A protein surface that mixes exposed hydrocarbon with clustered charge poses a double problem: a binder must cover the oily groups while supplying partners for the polar groups it takes away from water. Here that surface belongs to a polymerase nucleotidyl transferase domain-containing protein from Desulfobacterales, and its partner is a 93-residue helical minibinder. All structures and binding effects are computed predictions, not experimental measurements.

Target sequence: MQKELTYKDIIDSLKTEKDFLCSKYGVIEIGLFGSYVSGTPNKDSDIDLLIEFKEPRFEYIAGLTIYLEKKFNKNIEIIRKSKNIKNRFIQAIENQVIYV

Starting binder: DIFEIFLTGNEDAILKILEKDIDRFFEGVDLARDIILSEGDSPAEIVEQLERIIRVLEKVLERNKKRGNKAHNKILEKKIKKFKKIKLYFKNQ

In silico complex, binder last:
């Protein structure tokens, strides 16, 4: 019961660390979507993140992924926003994304 | 053009980009995703193109696993998994 992670837990945690994530991993914007927002997540659910980085550096994506997986003890899947943010998949989920 | 290399499925050229410029490799993966999803004429065409890029990336992953770069492989595995989830989304359209 006390071990069930909610979308609010994730959002509050990311808000608390936003300045650190920006400084360390070049994060400009973080959005949460997927099962934690739209459904009933379970113990095997991935945390799906839509992230804009200031630069297309592998170290940012890899470092952030590893950091957040350790922090939440959950699988982290990142969709990196490109300059062209209007692809059909992003448009389909955009109204479901909770930004930090 | 890195997008053309990914869409032609030239496994050797794609692996060479991974070896020489990891930032450019993963930028190319994300660009290929965005172009497929922006320019596909139908869900069926999008699924077909996603299947092609998934197959190429899986072969690149298999070859790169023999080289022992665990961080590159971890992130590539996640990209492939996300492509498959996106493919399933369009199959259900």
């Amino acid at each position: 019961m006390q071990k069930e992670l909610t979308y609010k837990d994730i959002i509050d945690s990311l808000k608390t660390e936003k300045d650190f994530l920006c400084s360390k991993y070049g994060v400009i914007e973080i959005g949460l979507f997927g099962s934690y927002v739209s459904g009933t997540p379970n113990k095997d659910s991935d945390i799906d993140l839509l992230i804009e980085f200031k630069e297309p550096r592998f170290e940012y994506i890899a470092g952030l992924t590893i950091y957040l997986e350790k922090k939440f003890n959950k699988n982290i899947e990142i969709i990196r926003k490109s300059k062209n943010i209007k692809n059909r998949f992003i448009q389909a989920i955009e109204n479901q994304v909770i930004y930090v | 053009d890195i997008f053309e290399i990914f869409l032609t499925g030239n496994e050797d050229a794609i692996l060479k980009i991974l070896e020489k410029d990891i930032d450019r490799f993963f930028e190319g993966v994300d660009l290929a995703r965005d172009i497929i999803l922006s320019e596909g004429d139908s869900p069926a065409e999008i699924v077909e193109q996603l299947e092609r890029i998934i197959r190429v990336l899986e072969k690149v992953l298999e070859r790169n696993k023999k080289r022992g770069n665990k961080a590159h492989n971890k992130i590539l595995e996640k990209k492939i998994k996300k492509f498959k989830k996106i493919k399933l989304y369009f199959k259900n359209q």

The binder faces the target mainly with helices 3 and 5. Each variant mutates the baseline, the best binder so far.

## Variant 1

I22L+R33D+L37W alters helix 3, where Ile22 touches target Phe58, Arg33 hydrogen-bonds to the target's Arg80 backbone, and Leu37 meets target Asn87. Its predicted effect is to reduce binding sharply. No reliable complex emerges, so the cause cannot be traced.

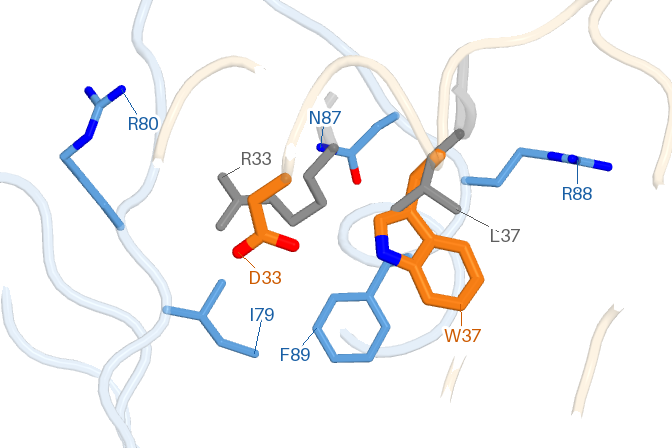
L37W and R33D near target Arg80 and Asn87, with old side chains gray, new ones orange and target residues blue. Each close-up shows one of several predicted models, with close polar atoms joined by dashes; some don't hold up in repeat predictions, and the text doesn't count them.

## Variant 2

F26H+S38R+A71G+I86N changes Phe26 and Ala71, both against target Phe58; Ser38, which grazes target Asn87 and Arg88; and Ile86, against target Phe89. The computed reading is a large loss in affinity. The binding geometry becomes uncertain, plausibly because nonpolar cover is stripped from both target rings.

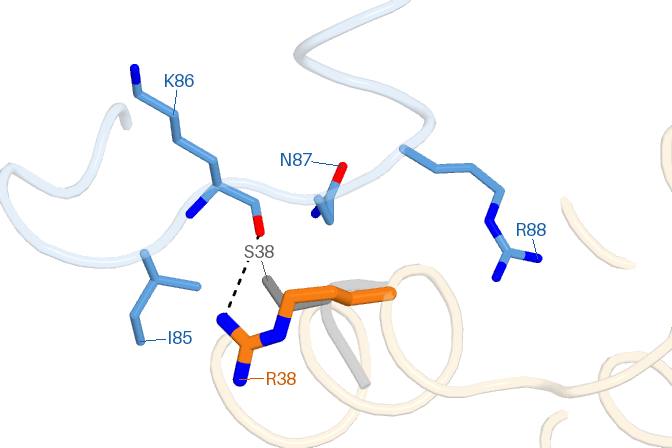
S38R beside target Lys86, Asn87 and Arg88.

## Variant 3

In L18V+V47I+A71L+K81R, the first two positions lack steady target contacts, Ala71 touches target Phe58, and Lys81 pairs with target Asp46 and Glu77. With these mutations, the modelled complex is about as tight as before. Leu71 additionally reaches target Ala62 and Ile66, while Arg81 keeps both salt bridges but loses packing against Glu77. The extra contacts bring no evident net benefit.

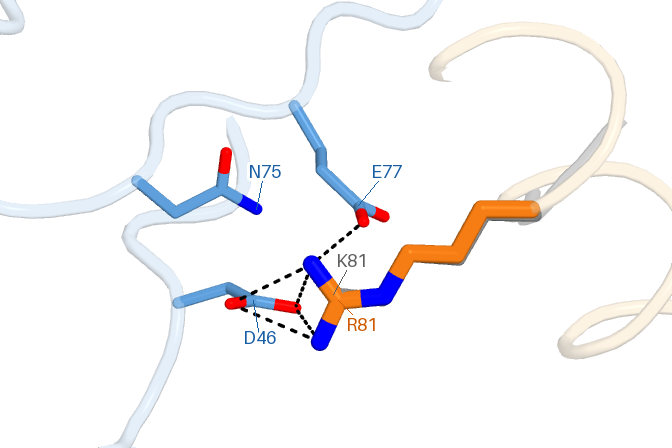
K81R with target Asp46, Asn75 and Glu77.

## Variant 4

D30W+D34Y+H72M+K82A replaces Asp30, salt-bridged to target Arg80; Asp34, hydrogen-bonded to target Ser82 and Asn87; His72, against target Phe58; and Lys82, paired with target Asp48 and Glu77. The predicted outlook is strongly negative. The binder cannot be placed reliably, perhaps because so many polar links disappear together.

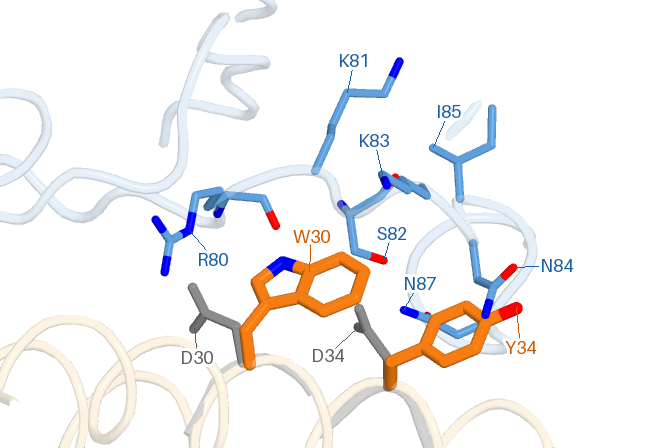
D30W and D34Y, overlaid on the baseline pose, near target Arg80, Ser82 and Asn87.

## Variant 5

D34P+S38N+I86A affects Asp34 and Ser38, both beside target Asn87, and Ile86, against target Phe89. This binder is predicted to fall far short of the baseline and has no dependable docking. Proline may disrupt helix 3, and alanine may leave the target ring poorly covered.

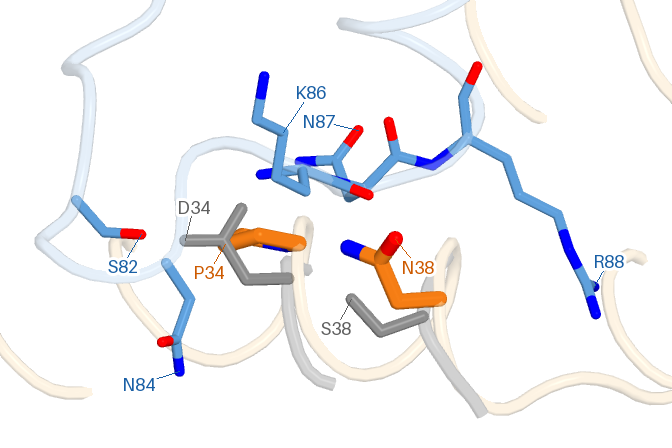
S38N and D34P, overlaid on the baseline pose, near target Ser82, Asn87 and Arg88.

## Variant 6

D34N+H72S+I86W changes the partners of target Ser82 and Asn87, of Phe58, and of Phe89, respectively. Swapping these in is expected to leave a much weaker binder. Asn34 rests against target Asn87 and Phe89 without the former hydrogen bonds, Ser72 scarcely reaches Phe58, and Trp86 still meets Phe89. Binder Phe26 also loses its backbone hydrogen bond to target Arg80, suggesting a less secure seat for helix 3.

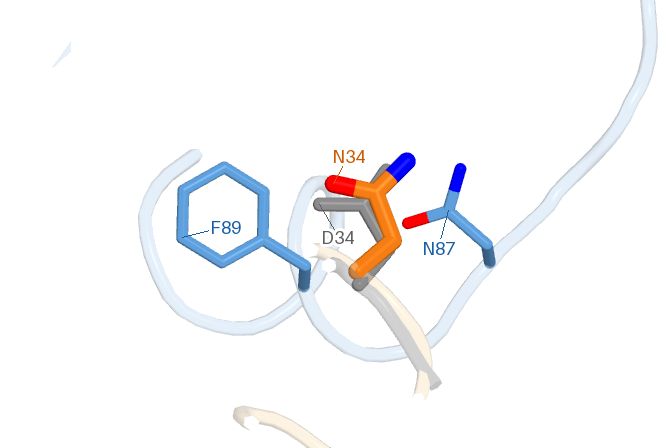
D34N with target Asn87 and Phe89, the old binder overlaid on the new pose.

## Variant 7

E27P+D30Y replaces Glu27, against target Pro56, and Asp30, paired with target Arg80. What the pair does, in the model, is cut binding severely. No credible complex results; either a proline within the helix or the missing salt bridge could be responsible.

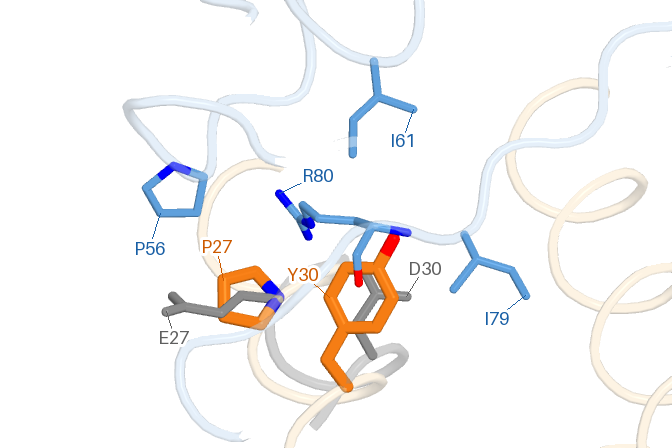
D30Y and E27P, overlaid on the baseline pose, near target Pro56 and Arg80.

## Variant 8

E27F+D34Q+K78Y revisits Glu27 and Asp34, by target Pro56 and Asn87, and replaces Lys78, which engages target Thr65, Glu69, Asn75 and the Ile76 backbone. The prediction reads as a steep loss in affinity. The new contacts are uncertain, but tyrosine seems unlikely to reproduce lysine's combination of flexible stem and charged tip.

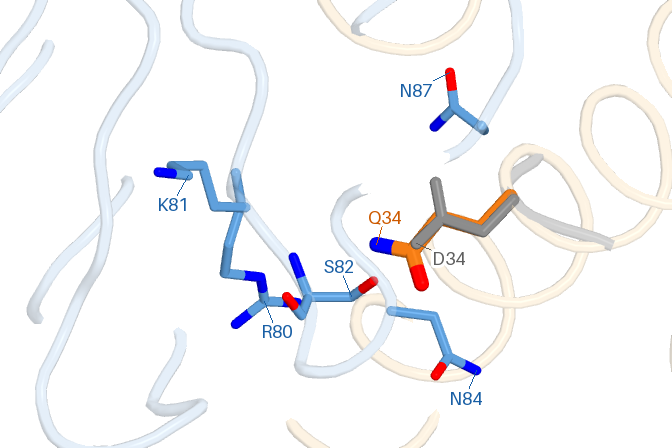
D34Q, overlaid on the baseline pose, near target Ser82 and Asn87.

## Variant 9

G40Y+K82H changes loop residue Gly40, whose backbone bonds to target Arg88, and Lys82, which touches target Ile79 and pairs with Asp48 and Glu77. When both are introduced, predicted binding is essentially unchanged. Binder Asp41 takes over the Arg88 bond, and His82 keeps the Ile79 contact without the salt bridges, hinting that they are dispensable. The starting design remains the baseline.

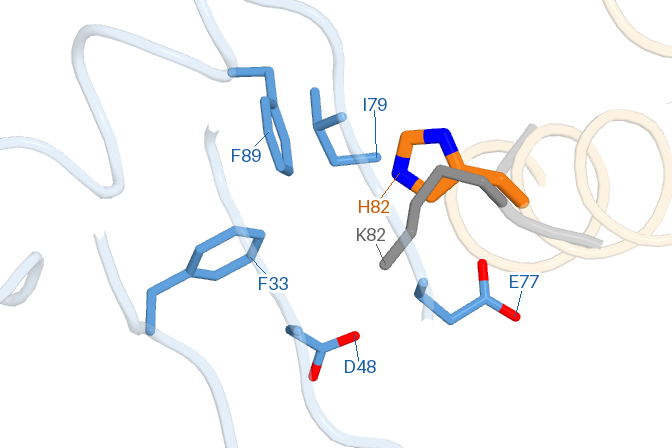
K82H among target Phe33, Asp48, Glu77 and Ile79.

## Variant 10

K82M+K85Q removes two charges from helix 5: Lys82, paired with target Asp48 and Glu77, and Lys85, paired with target Asp46 and Glu77. The computed outlook is positive, and this becomes the baseline. Met82 lies against target Glu77 and Ile79, Gln85 only brushes Asp46, and binder Lys78 gains a bridge to Glu77. Methionine may supply lysine's packing without the cost of dehydrating a charge, although neither mutation is tested alone.

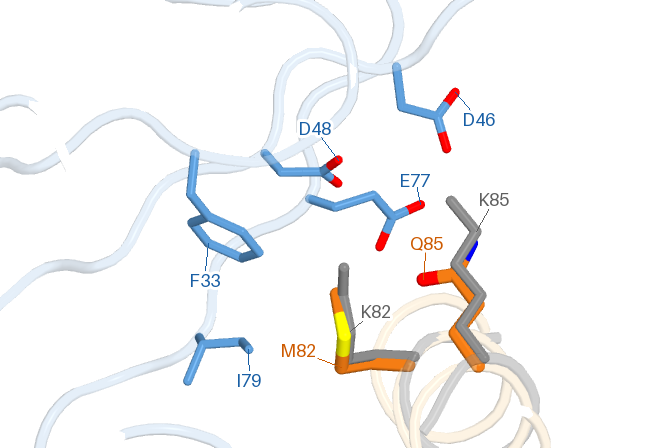
K82M and K85Q with target Asp46, Asp48, Glu77 and Ile79.

## Variant 11

F26Y+R33N+G40D alters Phe26, which touches target Phe58 and, like Arg33, hydrogen-bonds to target Arg80, together with Gly40, bonded to target Arg88. The variant is predicted to underperform the baseline. Tyr26 keeps the ring contact, but all three hydrogen bonds vanish. Neighbouring binder backbone groups pick up Arg88, so the Arg80 losses, or thinner packing elsewhere, are likelier causes.

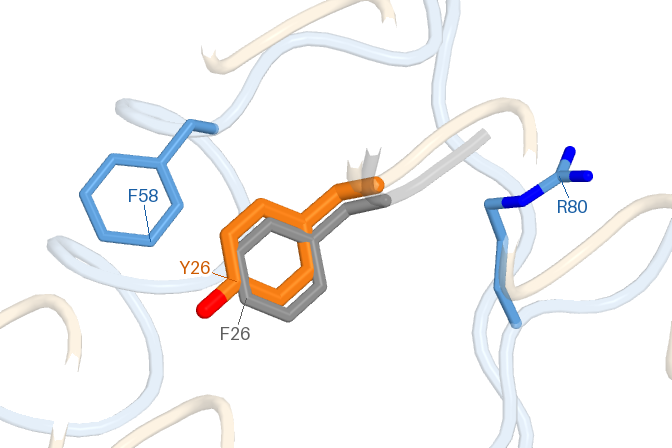
F26Y with target Phe58 and Arg80.

## Variant 12

L37V+K81H+M82R+I86W changes Leu37, against target Asn87 and backbone-bonded to Arg88; Lys81, paired with target Asp46 and Glu77; Met82, against target Glu77 and Ile79; and Ile86, against target Phe89. The exchange leaves a weaker predicted binder. Arg82 bridges to target Asp48 and Glu77, and Val37 and Trp86 touch Phe89. These contacts apparently fail to repay the lost backbone bond, Lys81 bridges and Met82 packing.

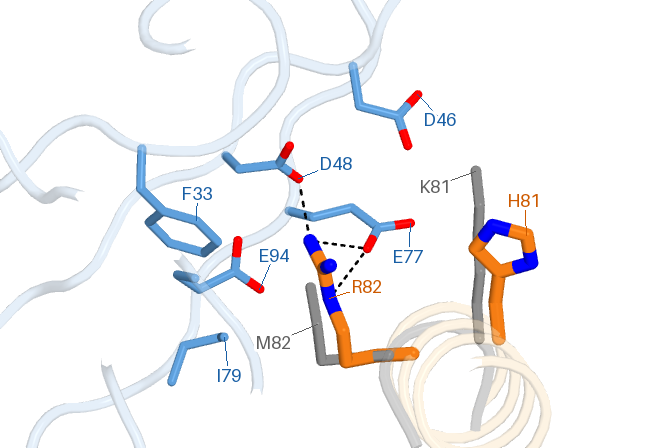
M82R and K81H near target Asp46, Asp48, Glu77 and Ile79.

## Variant 13

D23W+R33V+D34S+Q85Y replaces Asp23 and Arg33, bonded to the target backbone at Phe58 and Arg80; Asp34, bonded to target Asn87; and Gln85, grazing target Asp46. The modelled effect is to weaken binding greatly. No trustworthy arrangement appears, possibly because helix 3 surrenders several directional anchors.

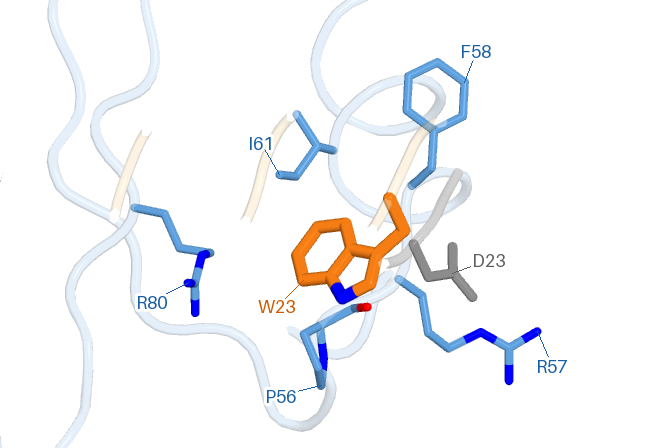
D23W near target Pro56, Arg57 and Phe58.

## Variant 14

A71L+Q85K+Y89H changes Ala71, against target Phe58; Gln85, near target Asp46; and Tyr89, against target Phe89 and Ala92. The computed reading is a gain in affinity, and all three are kept. Leu71 spans target Phe58, Ala62 and Ile66, Lys85 bridges to target Asp46 and Asp48, and His89 retains only Phe89. Since A71L was part of neutral variant 3, the benefit may depend on the restored charge or other accompanying changes.

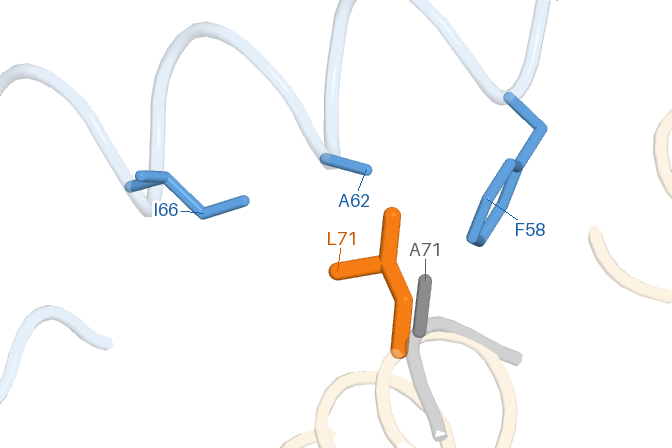
A71L with target Phe58, Ala62 and Ile66.

## Variant 15

E27L+G40A+K79Q+K81R changes Glu27, against target Pro56; Gly40, bonded to target Arg88; Lys79, close to target Arg80; and Lys81, engaging target Asp46 and Glu77. With these introduced, the predicted complex is tighter, and the variant becomes the baseline. Gln79 hydrogen-bonds to the target's Ile78 backbone, Arg81 bridges both acids, Ala40 preserves its bond, and Leu27 makes little contact. Relief of the repulsion between Lys79 and Arg80 is a plausible contributor, though it is not isolated.

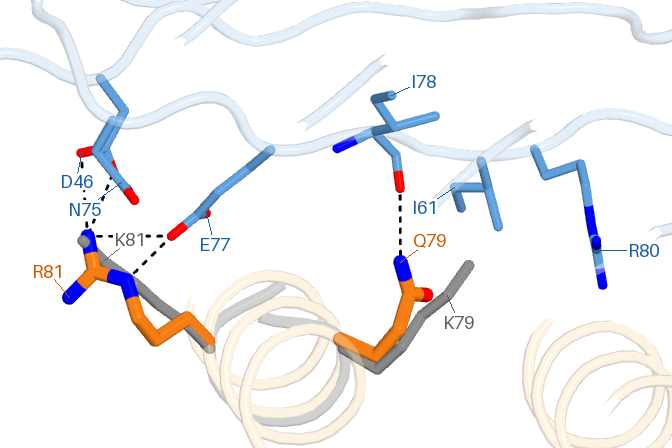
K81R and K79Q with target Asp46, Glu77, Ile78 and Arg80.

## Variant 16

I22L+F26Y alters two residues resting against target Phe58. The predicted outlook is negative, and the baseline stands. Both contacts persist, as does residue 26's backbone bond to target Arg80, so the contacts do not explain the loss.

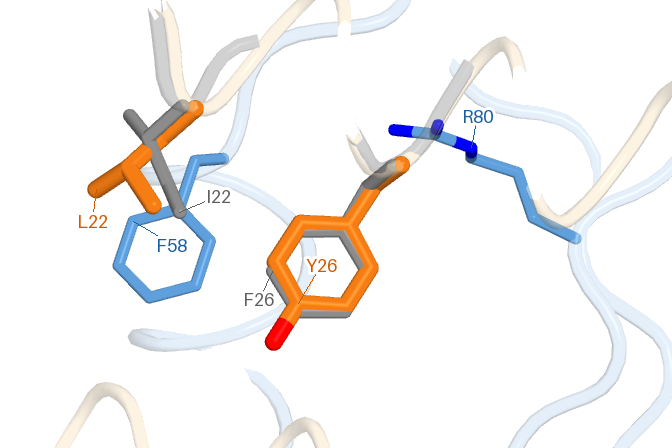
F26Y and I22L with target Phe58 and Arg80.

## Variant 17

S38I+N69Q+H89M changes Ser38, grazing target Lys86 and Asn87; Asn69, without steady contact; and His89, against target Phe89. This binder is predicted to roughly match the baseline and is not adopted. Ile38 settles against Asn87, Met89 keeps the ring contact and Gln69 stays unengaged, suggesting some tolerance at these positions.

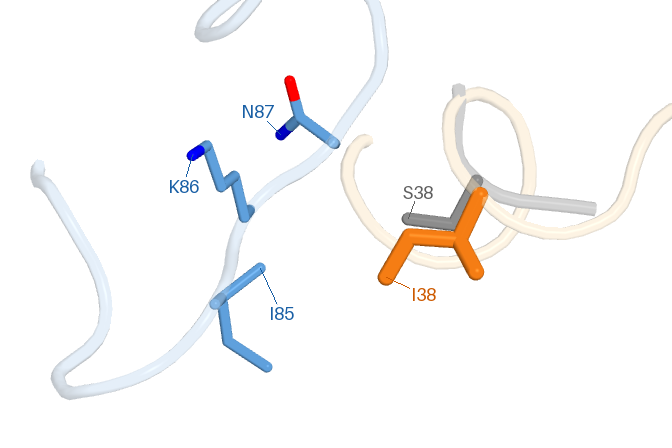
S38I beside target Ile85, Lys86 and Asn87.

## What the site favors

The best design is variant 15, predicted to bind far better than the start. It carries E27L+G40A+A71L+K79Q+K81R+K82M+Y89H.

Final binder: DIFEIFLTGNEDAILKILEKDIDRFFLGVDLARDIILSEADSPAEIVEQLERIIRVLEKVLERNKKRGNKLHNKILEKQIRMFKKIKLHFKNQ

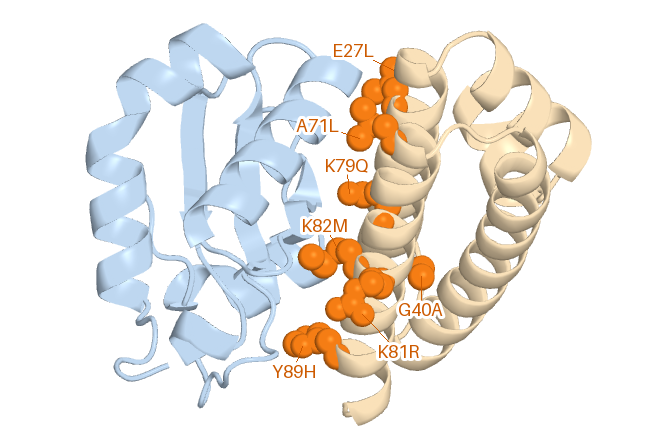
The final complex, with the target pale blue, the binder pale orange and side chains that differ from the start as orange spheres.

The predictions favor close packing around target Phe58, supplied by binder Ile22, Phe26, Leu71, His72 and Ile75, and around target Phe89, supplied by Leu37, Ile86 and Phe90, with more latitude at binder position 89. On helix 5 they favor selectively placed charge: cations at 74, 78, 81 and 85 facing the target's acids, neutral Gln79 near target Arg80, and nonpolar Met82 against target Phe33 and Ile79.

On helix 3 they favor keeping the polar anchors Asp23, Asp30, Arg33 and Asp34, and avoiding proline in the helix or bulky rings in place of those aspartates. Every variant replacing binder Phe26 or Ile86 also loses predicted affinity. Because all mutations come in groups, these preferences remain inferences about individual positions.